A single histidine sits among leucines at the binding site of this target, an antitoxin Xre-like helix-turn-helix domain-containing protein from Ruegeria. We approach it with a 90-residue helical minibinder. Every structure and binding outcome here comes from prediction, and none has been measured.

Target: MSYSVRTIVILNDIKPGKFKDLEQARIDLGLTVKDLADLLQVSEATVYRAKKAPNKKLTPLESLLLGHLRENYLRPLSLA

Starting binder: SEEEELEEFIAVIIKMLRKLLKISRSSSLRIAVMALSLASRLLEIIENSGVMDMISKKHRKELEKISDEVEDEMKEVKKEIAEEKKKANQ

Co-folded model of the target and the binder:
Amino acid sequence: MSYSVRTIVILNDIKPGKFKDLEQARIDLGLTVKDLADLLQVSEATVYRAKKAPNKKLTPLESLLLGHLRENYLRPLSLA
Amino acid sequence: SEEEELEEFIAVIIKMLRKLLKISRSSSLRIAVMALSLASRLLEIIENSGVMDMISKKHRKELEKISDEVEDEMKEVKKEIAEEKKKANQ
């Protein structure tokens, strides 16, 4: 499985993460497991299985979602 | 070839984007905003990578169409959120 240089650049612009971080973001935002599964385009069963392996590295899409949620929905609201 | 691999990768991205648009149309307003924002972020990454000039005209046009749809859908969802807030204040 090899990718072009451009494909690798696209993938490397996405910061890596772990499932426990994505699961914590889900909880902090009050999203259901179904909501997360929909956004990741996987089954709920896939999310429940991932919860049992919290240190598993995220796929690029999962990492993109985590970064997006943190930057746009979690980070700047602490001191209003 | 590298060109064929890039075209296959972009085809997968287009599928992801189309599914995010589907999710935005069939989900709660909160999830719709998240799906559209994620699609917009992915489009931004693709545009900034320099691949738009390296892929087929077909895929470039499809990505441009999707970008327009995401923008239009986000405007509509934000309008619906504003209407729900007015109703809740009555």
């Amino acid at each position: 499985m090899s990718y072009s240089v451009r494909t690798i650049v696209i993938l490397n612009d996405i910061k890596p993460g772990k499932f426990k971080d994505l699961e914590q973001a889900r909880i902090d935002l009050g999203l259901t497991v179904k909501d997360l599964a929909d956004l990741l385009q996987v089954s709920e069963a896939t999310v429940y299985r991932a919860k049992k392996a919290p240190n598993k590295k995220l796929t690029p899409l999962e990492s993109l979602l985590l970064g997006h949620l943190r930057e746009n929905y979690l980070r700047p609201l602490s001191l209003a | 070839s590298e060109e064929e691999e890039l075209e296959e990768f972009i085809a997968v991205i287009i599928k992801m984007l189309r599914k995010l648009l589907k999710i935005s149309r069939s989900s709660s307003l909160r999830i719709a905003v998240m799906a559209l924002s994620l699609a917009s972020r992915l489009l931004e990454i693709i545009e900034n990578s320099g691949v738009m000039d390296m892929i087929s005209k077909k895929h470039r046009k499809e990505l441009e169409k999707i970008s327009d749809e995401v923008e239009d859908e986000m405007k509509e969802v934000k309008k619906e959120i504003a209407e729900e807030k007015k109703k809740a204040n009555q």

## Position 23

Is the I23L variant predicted to bind more tightly or more loosely than the starting design? More tightly, and it becomes the current lead. Isoleucine here, in the binder's first helix, rests against target D38. Leucine keeps that contact and adds target L39, probably because branching farther from the backbone suits this hydrophobic neighbor.

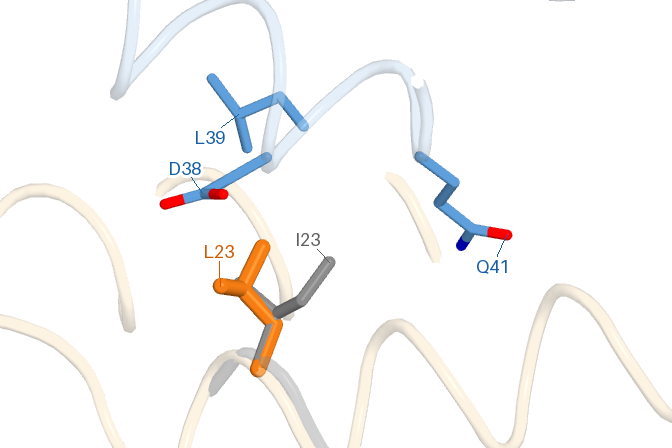
I23L beside target D38, L39 and Q41, with the old side chain gray, the new one orange and target residues blue. Each close-up shows one of several predicted models, with close polar atoms joined by dashes; the text counts only contacts that most of the models share.

## Positions 5, 9, 19 and 49

Does E5D+F9W+K19Q+S49D improve predicted binding? No, it is a regression. Binder F9 lies across target Y3, T7, I10 and L11, whereas the bulkier tryptophan keeps only T7 and L11. The shorter D5 loses target S4, D49 only grazes target I10, and Q19 still meets target Q41. Binder M16 also loses its backbone hydrogen bond to Q41. These losses may share the blame.

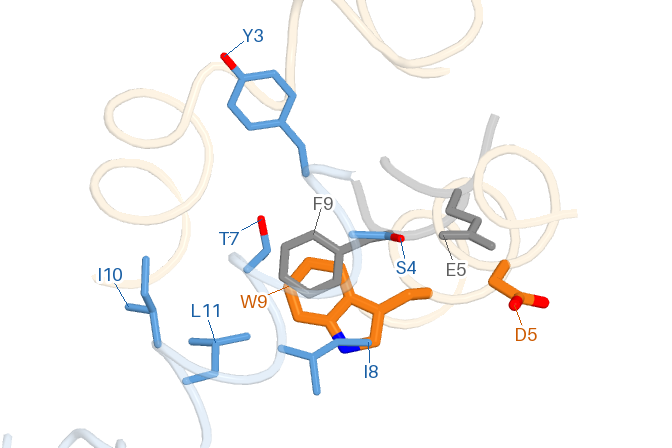
F9W and E5D near target Y3, S4, T7, I10 and L11.

## Positions 9 and 45

Does modelled binding survive F9R+I45M intact? No, it weakens. Arginine leaves the phenylalanine's patch and merely brushes target I8, V9 and N12, plausibly because its charge suits that largely nonpolar surface poorly. The binder shifts, and although its M45 settles against target I14 and its R41 forms a salt bridge with target E71, the variant falls short.

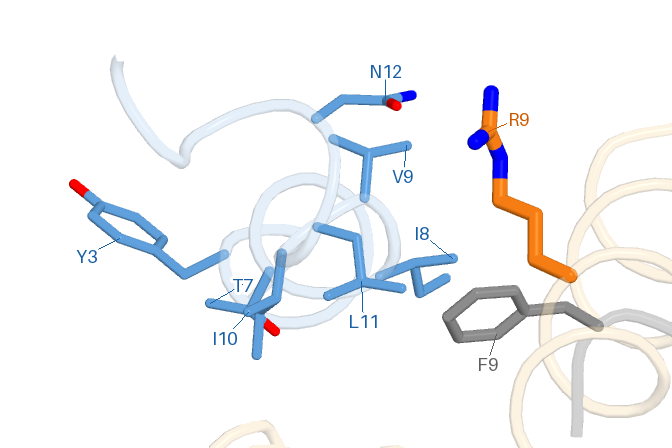
F9R among target Y3, T7, I10, L11 and their neighbors.

## Positions 3 and 16

Is E3Q+M16Q predicted to improve on the current lead? Yes, and both substitutions are carried forward. Binder Q3 finds target Y3, where glutamate had no steady partner. Q16 retains methionine's backbone hydrogen bond to target Q41 and its contact with target L61, and now leans on Q41 too. Binder E2, I13 and I31 gain target S4, L61 and L39 respectively, while binder L38 loses target L64. We cannot divide the credit between the substitutions.

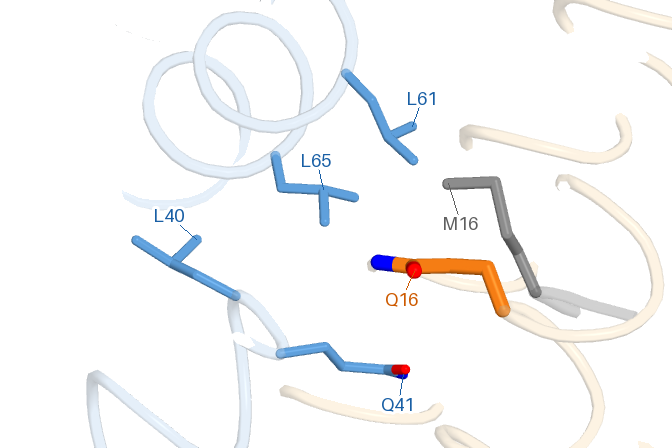
M16Q beside target L40, Q41, L61 and L65.

## Position 48

Should we expect N48K to bind more tightly or more loosely? Far more loosely. Yet neither side chain at this second-helix position steadily touches the target. Elsewhere, binder I13 and I31 lose their new contacts and S37 loses a backbone hydrogen bond to target H68, while contacts with target R6 and L64 appear. Nothing local explains so large a drop.

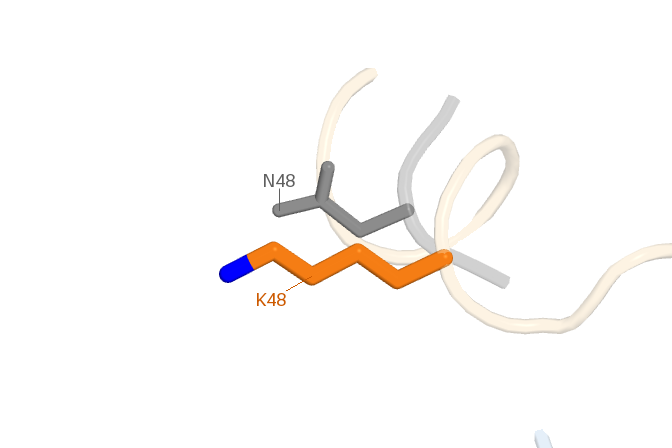
N48K, with no target residue near enough to draw.

## Positions 5, 6, 30 and 34

Is E5H+L6W+R30L+M34Y a computed improvement? No, it is a large regression. Leucine cannot supply the side-chain hydrogen bond that binder R30 makes to the backbone of target L29. Y34 keeps target L31 and L39 but trades L69 for Y73, perhaps because a rigid ring fits differently from flexible methionine. Binder H5 hydrogen-bonds to target T7, W6 moves from target Y3 to T7, and the whole binder shifts.

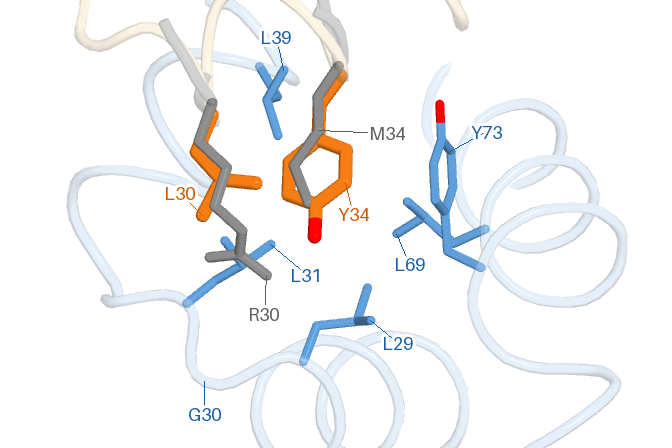
M34Y and R30L near target L29, L31, L39, L69 and Y73.

## Positions 2, 19, 30 and 38

Does predicted binding hold up under E2Q+K19E+R30K+L38M? No, it declines, although most contacts persist. Binder K30 still hydrogen-bonds to the target L29 backbone, E19 still meets target Q41, and M38 covers target L39, L65, H68 and L69 as leucine did. Q2 loses target M1 and loosens from S4, but the contacts offer no clear cause.

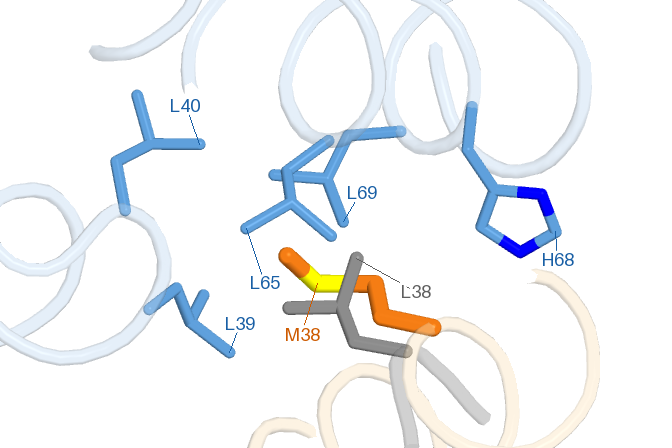
L38M among target L39, L40, L65, H68 and L69.

## Positions 46 and 82

Would I46V+A82E be expected to beat the current lead? No, the two are roughly equal, so the lead stands. Neither position, in the second and third helices, has a steady target contact before or after. Binder E2 gains a hydrogen bond to the target V5 backbone and binder M54 meets target R6, without evident benefit.

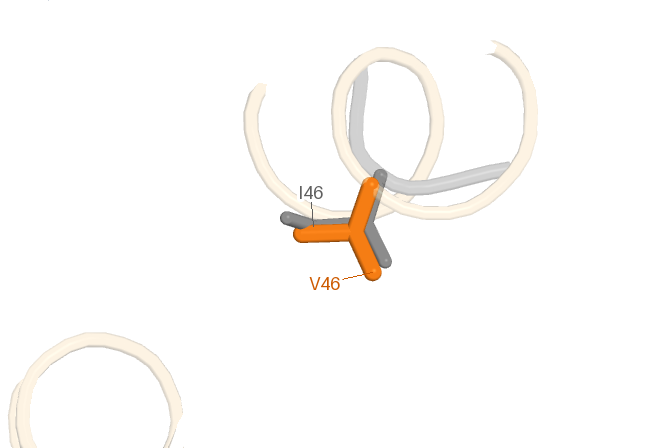
I46V, with no target residue within drawing range.

## Positions 5, 30, 38 and 41

Is E5F+R30V+L38R+R41Q modelled as tighter or looser? Much looser, and its placement is too uncertain for us to read contacts. In the current lead, binder E5 grazes target S4, R30 bonds to the target backbone, R41 rests on target H68, and L38 nestles among target leucines. Putting a charge into that leucine cluster is a plausible culprit, though only one of several.

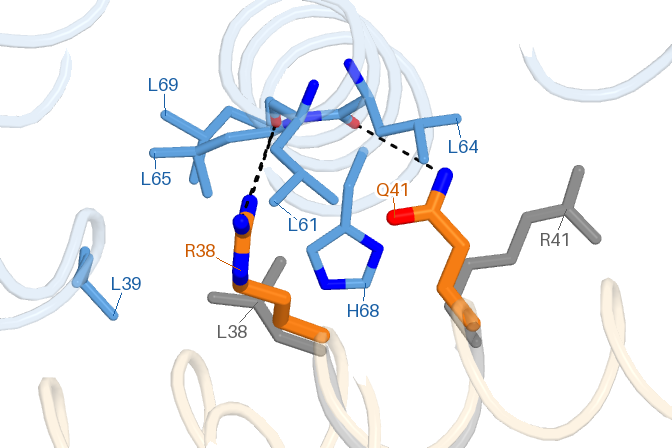
L38R and R41Q near target L39, L64, L65, H68 and L69.

## Positions 16, 45, 77 and 84

Does Q16M+I45V+V77A+E84A represent a predicted improvement? Yes, and this variant becomes the current lead. The restored binder M16 lies against target Q41 and L61, now without the backbone hydrogen bond. V45 keeps isoleucine's contact with target L64, which binder R41 now reaches as well. Positions 77 and 84, in the third helix, remain out of contact. Both methionine and glutamine at 16 have now appeared in improved variants, so we cannot call either superior.

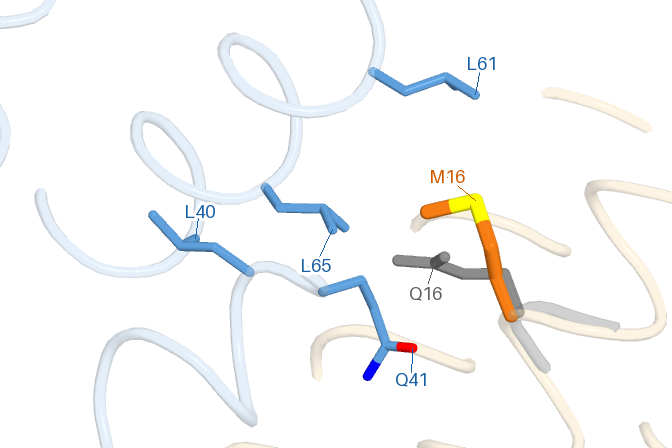
Q16M next to target L40, Q41, L61 and L65.

## Positions 23, 30, 41 and 49

Does computed binding come through L23F+R30Q+R41N+S49A intact? No, it weakens sharply. Binder Q30 loses the hydrogen bond to target L29, and the short N41 keeps target H68 but misses L64. A49 stays on target I10 but lacks serine's backbone hydrogen bond with target R6. F23 exchanges target D38 for D35 while keeping L39, and nearby binder I31 loses both D35 and L39, suggesting that the ring crowds it out.

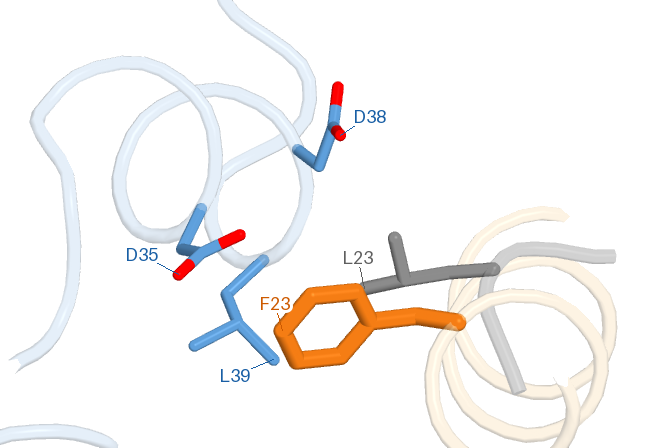
L23F beside target D35, D38 and L39.

## Positions 34 and 41

Is M34Q+R41V predicted to surpass the current lead? No, it is a long step backward, and the model cannot place it reliably. Binder M34 had nestled among target L31, L39, L69 and Y73, a hydrophobic pocket likely to disfavor a polar amide. Valine is probably too short to span target L64 and H68 as binder R41 does. Either could be responsible.

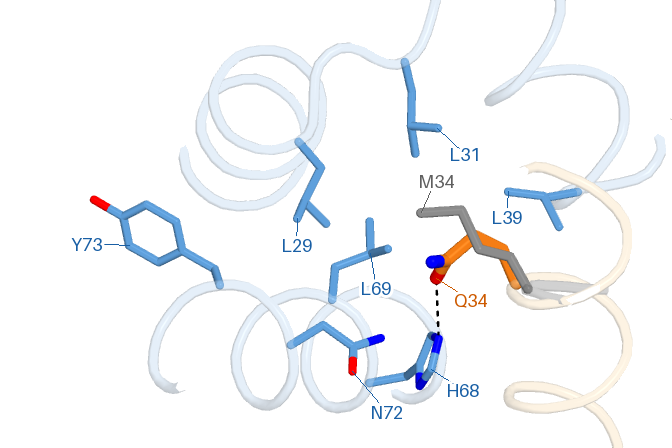
M34Q near target L31, L39, L69 and Y73.

## Positions 3 and 41

Should Q3K+R41K bind more tightly or more loosely? Far more loosely, by prediction. Binder position 3 has no steady contact here with either side chain. K41 keeps the charge and the contact with target L64 but loses H68, hinting that arginine's broad, flat end matters. Binder F9, I13 and I31 also lose target contacts, though S37, L38 and L42 gain some. A role for Q3K cannot be excluded.

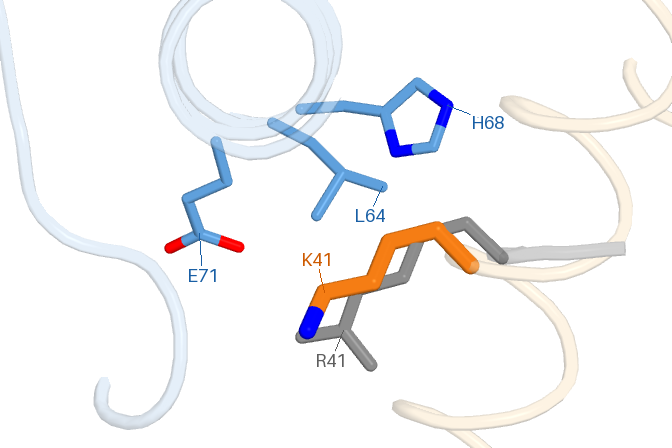
R41K beside target L64, H68 and E71.

## Positions 2 and 13

Does E2Q+I13V improve modelled binding? No, it is neither better nor worse, and the lead is unchanged. Binder Q2 only skims target S2, Y3 and S4, where glutamate rested on S4. The smaller V13 draws back from target L61, but binder F9 now reaches that leucine, which may compensate.

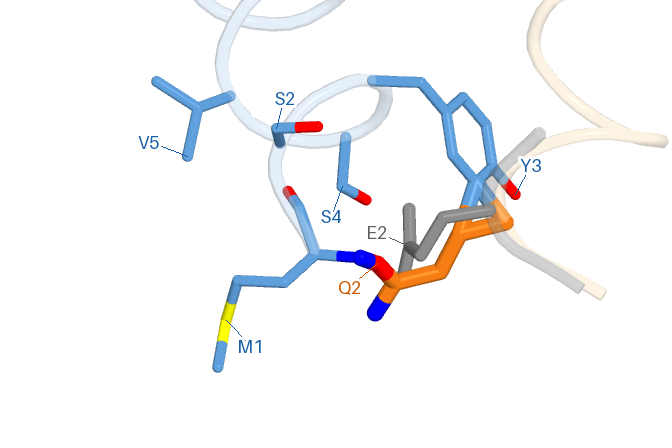
E2Q near target M1 through V5.

## Position 20

Does predicted binding survive L20F? Yes, intact, but with no gain, so we keep leucine. Binder L20 touches target L39, and the larger ring adds target Q41 and L65. There appears to be room for it, yet extra contact need not mean a better design.

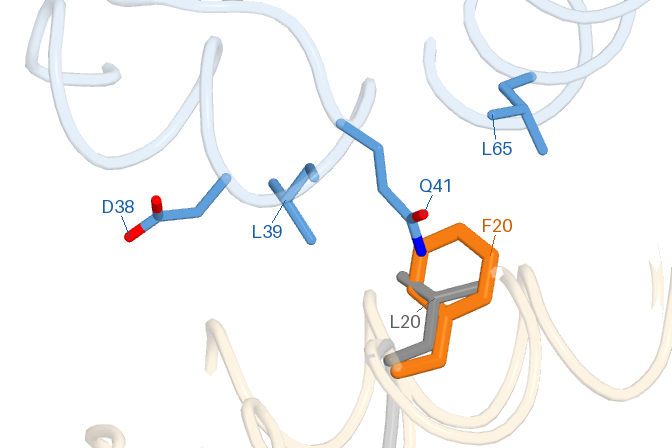
L20F among target D38, L39, Q41 and L65.

## Positions 2, 13, 20 and 37

Is E2D+I13L+L20V+S37A expected to better the current lead? No, it falls far behind. Binder S37 hydrogen-bonds to target H68 and Y73, whereas alanine, lacking the hydroxyl, merely touches H68. Binder L13 loses target L61 and V20 loses target L39, while D2 stays on target S4. Binder I31 and L38 also lose L39, so polar and hydrophobic losses probably combine.

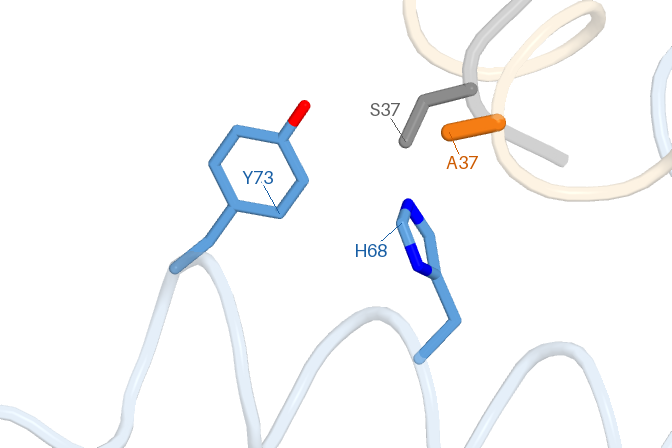
S37A beside target H68 and Y73.

## The resulting binder

The best design is the Q16M+I45V+V77A+E84A variant, which differs from the start by E3Q+I23L+I45V+V77A+E84A. It is predicted to bind far better than the starting design, with a confidently modelled interface.

Final binder: SEQEELEEFIAVIIKMLRKLLKLSRSSSLRIAVMALSLASRLLEVIENSGVMDMISKKHRKELEKISDEVEDEMKEAKKEIAEAKKKANQ

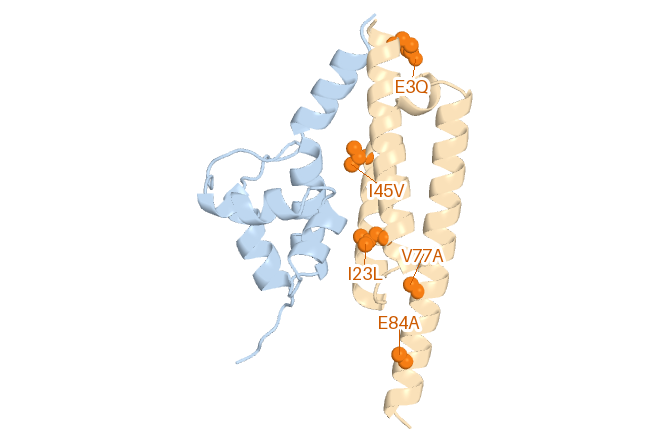
The whole final complex, with the target pale blue, the binder pale orange and side chains that differ from the start as orange spheres.

## What does this target want?

The predictions favor hydrophobic side chains against the target's leucines: binder M34 and L38 at the cluster around target L39 and L69, supported by binder L20, L23 and I31. Leucine over isoleucine at 23 is the one gain traced to a single substitution. Binder F9 suits target T7 and L11, while position 16 accepts methionine or glutamine beside target Q41 and L61.

Around this core, the models favor binder R30 bonding to the target L29 backbone, a small hydroxyl at 37 for target H68 and Y73, arginine at 41 across target L64 and H68, and serine at 49 near target R6. These preferences are inferred from variants with several substitutions.

The same evidence argues against charge at binder positions 9 and 38, a polar amide at 34, larger rings at 9, 23 and 34, and replacing either R30 or R41. Lysine at 48 is disfavored on its own, even though it makes no steady contact with the target.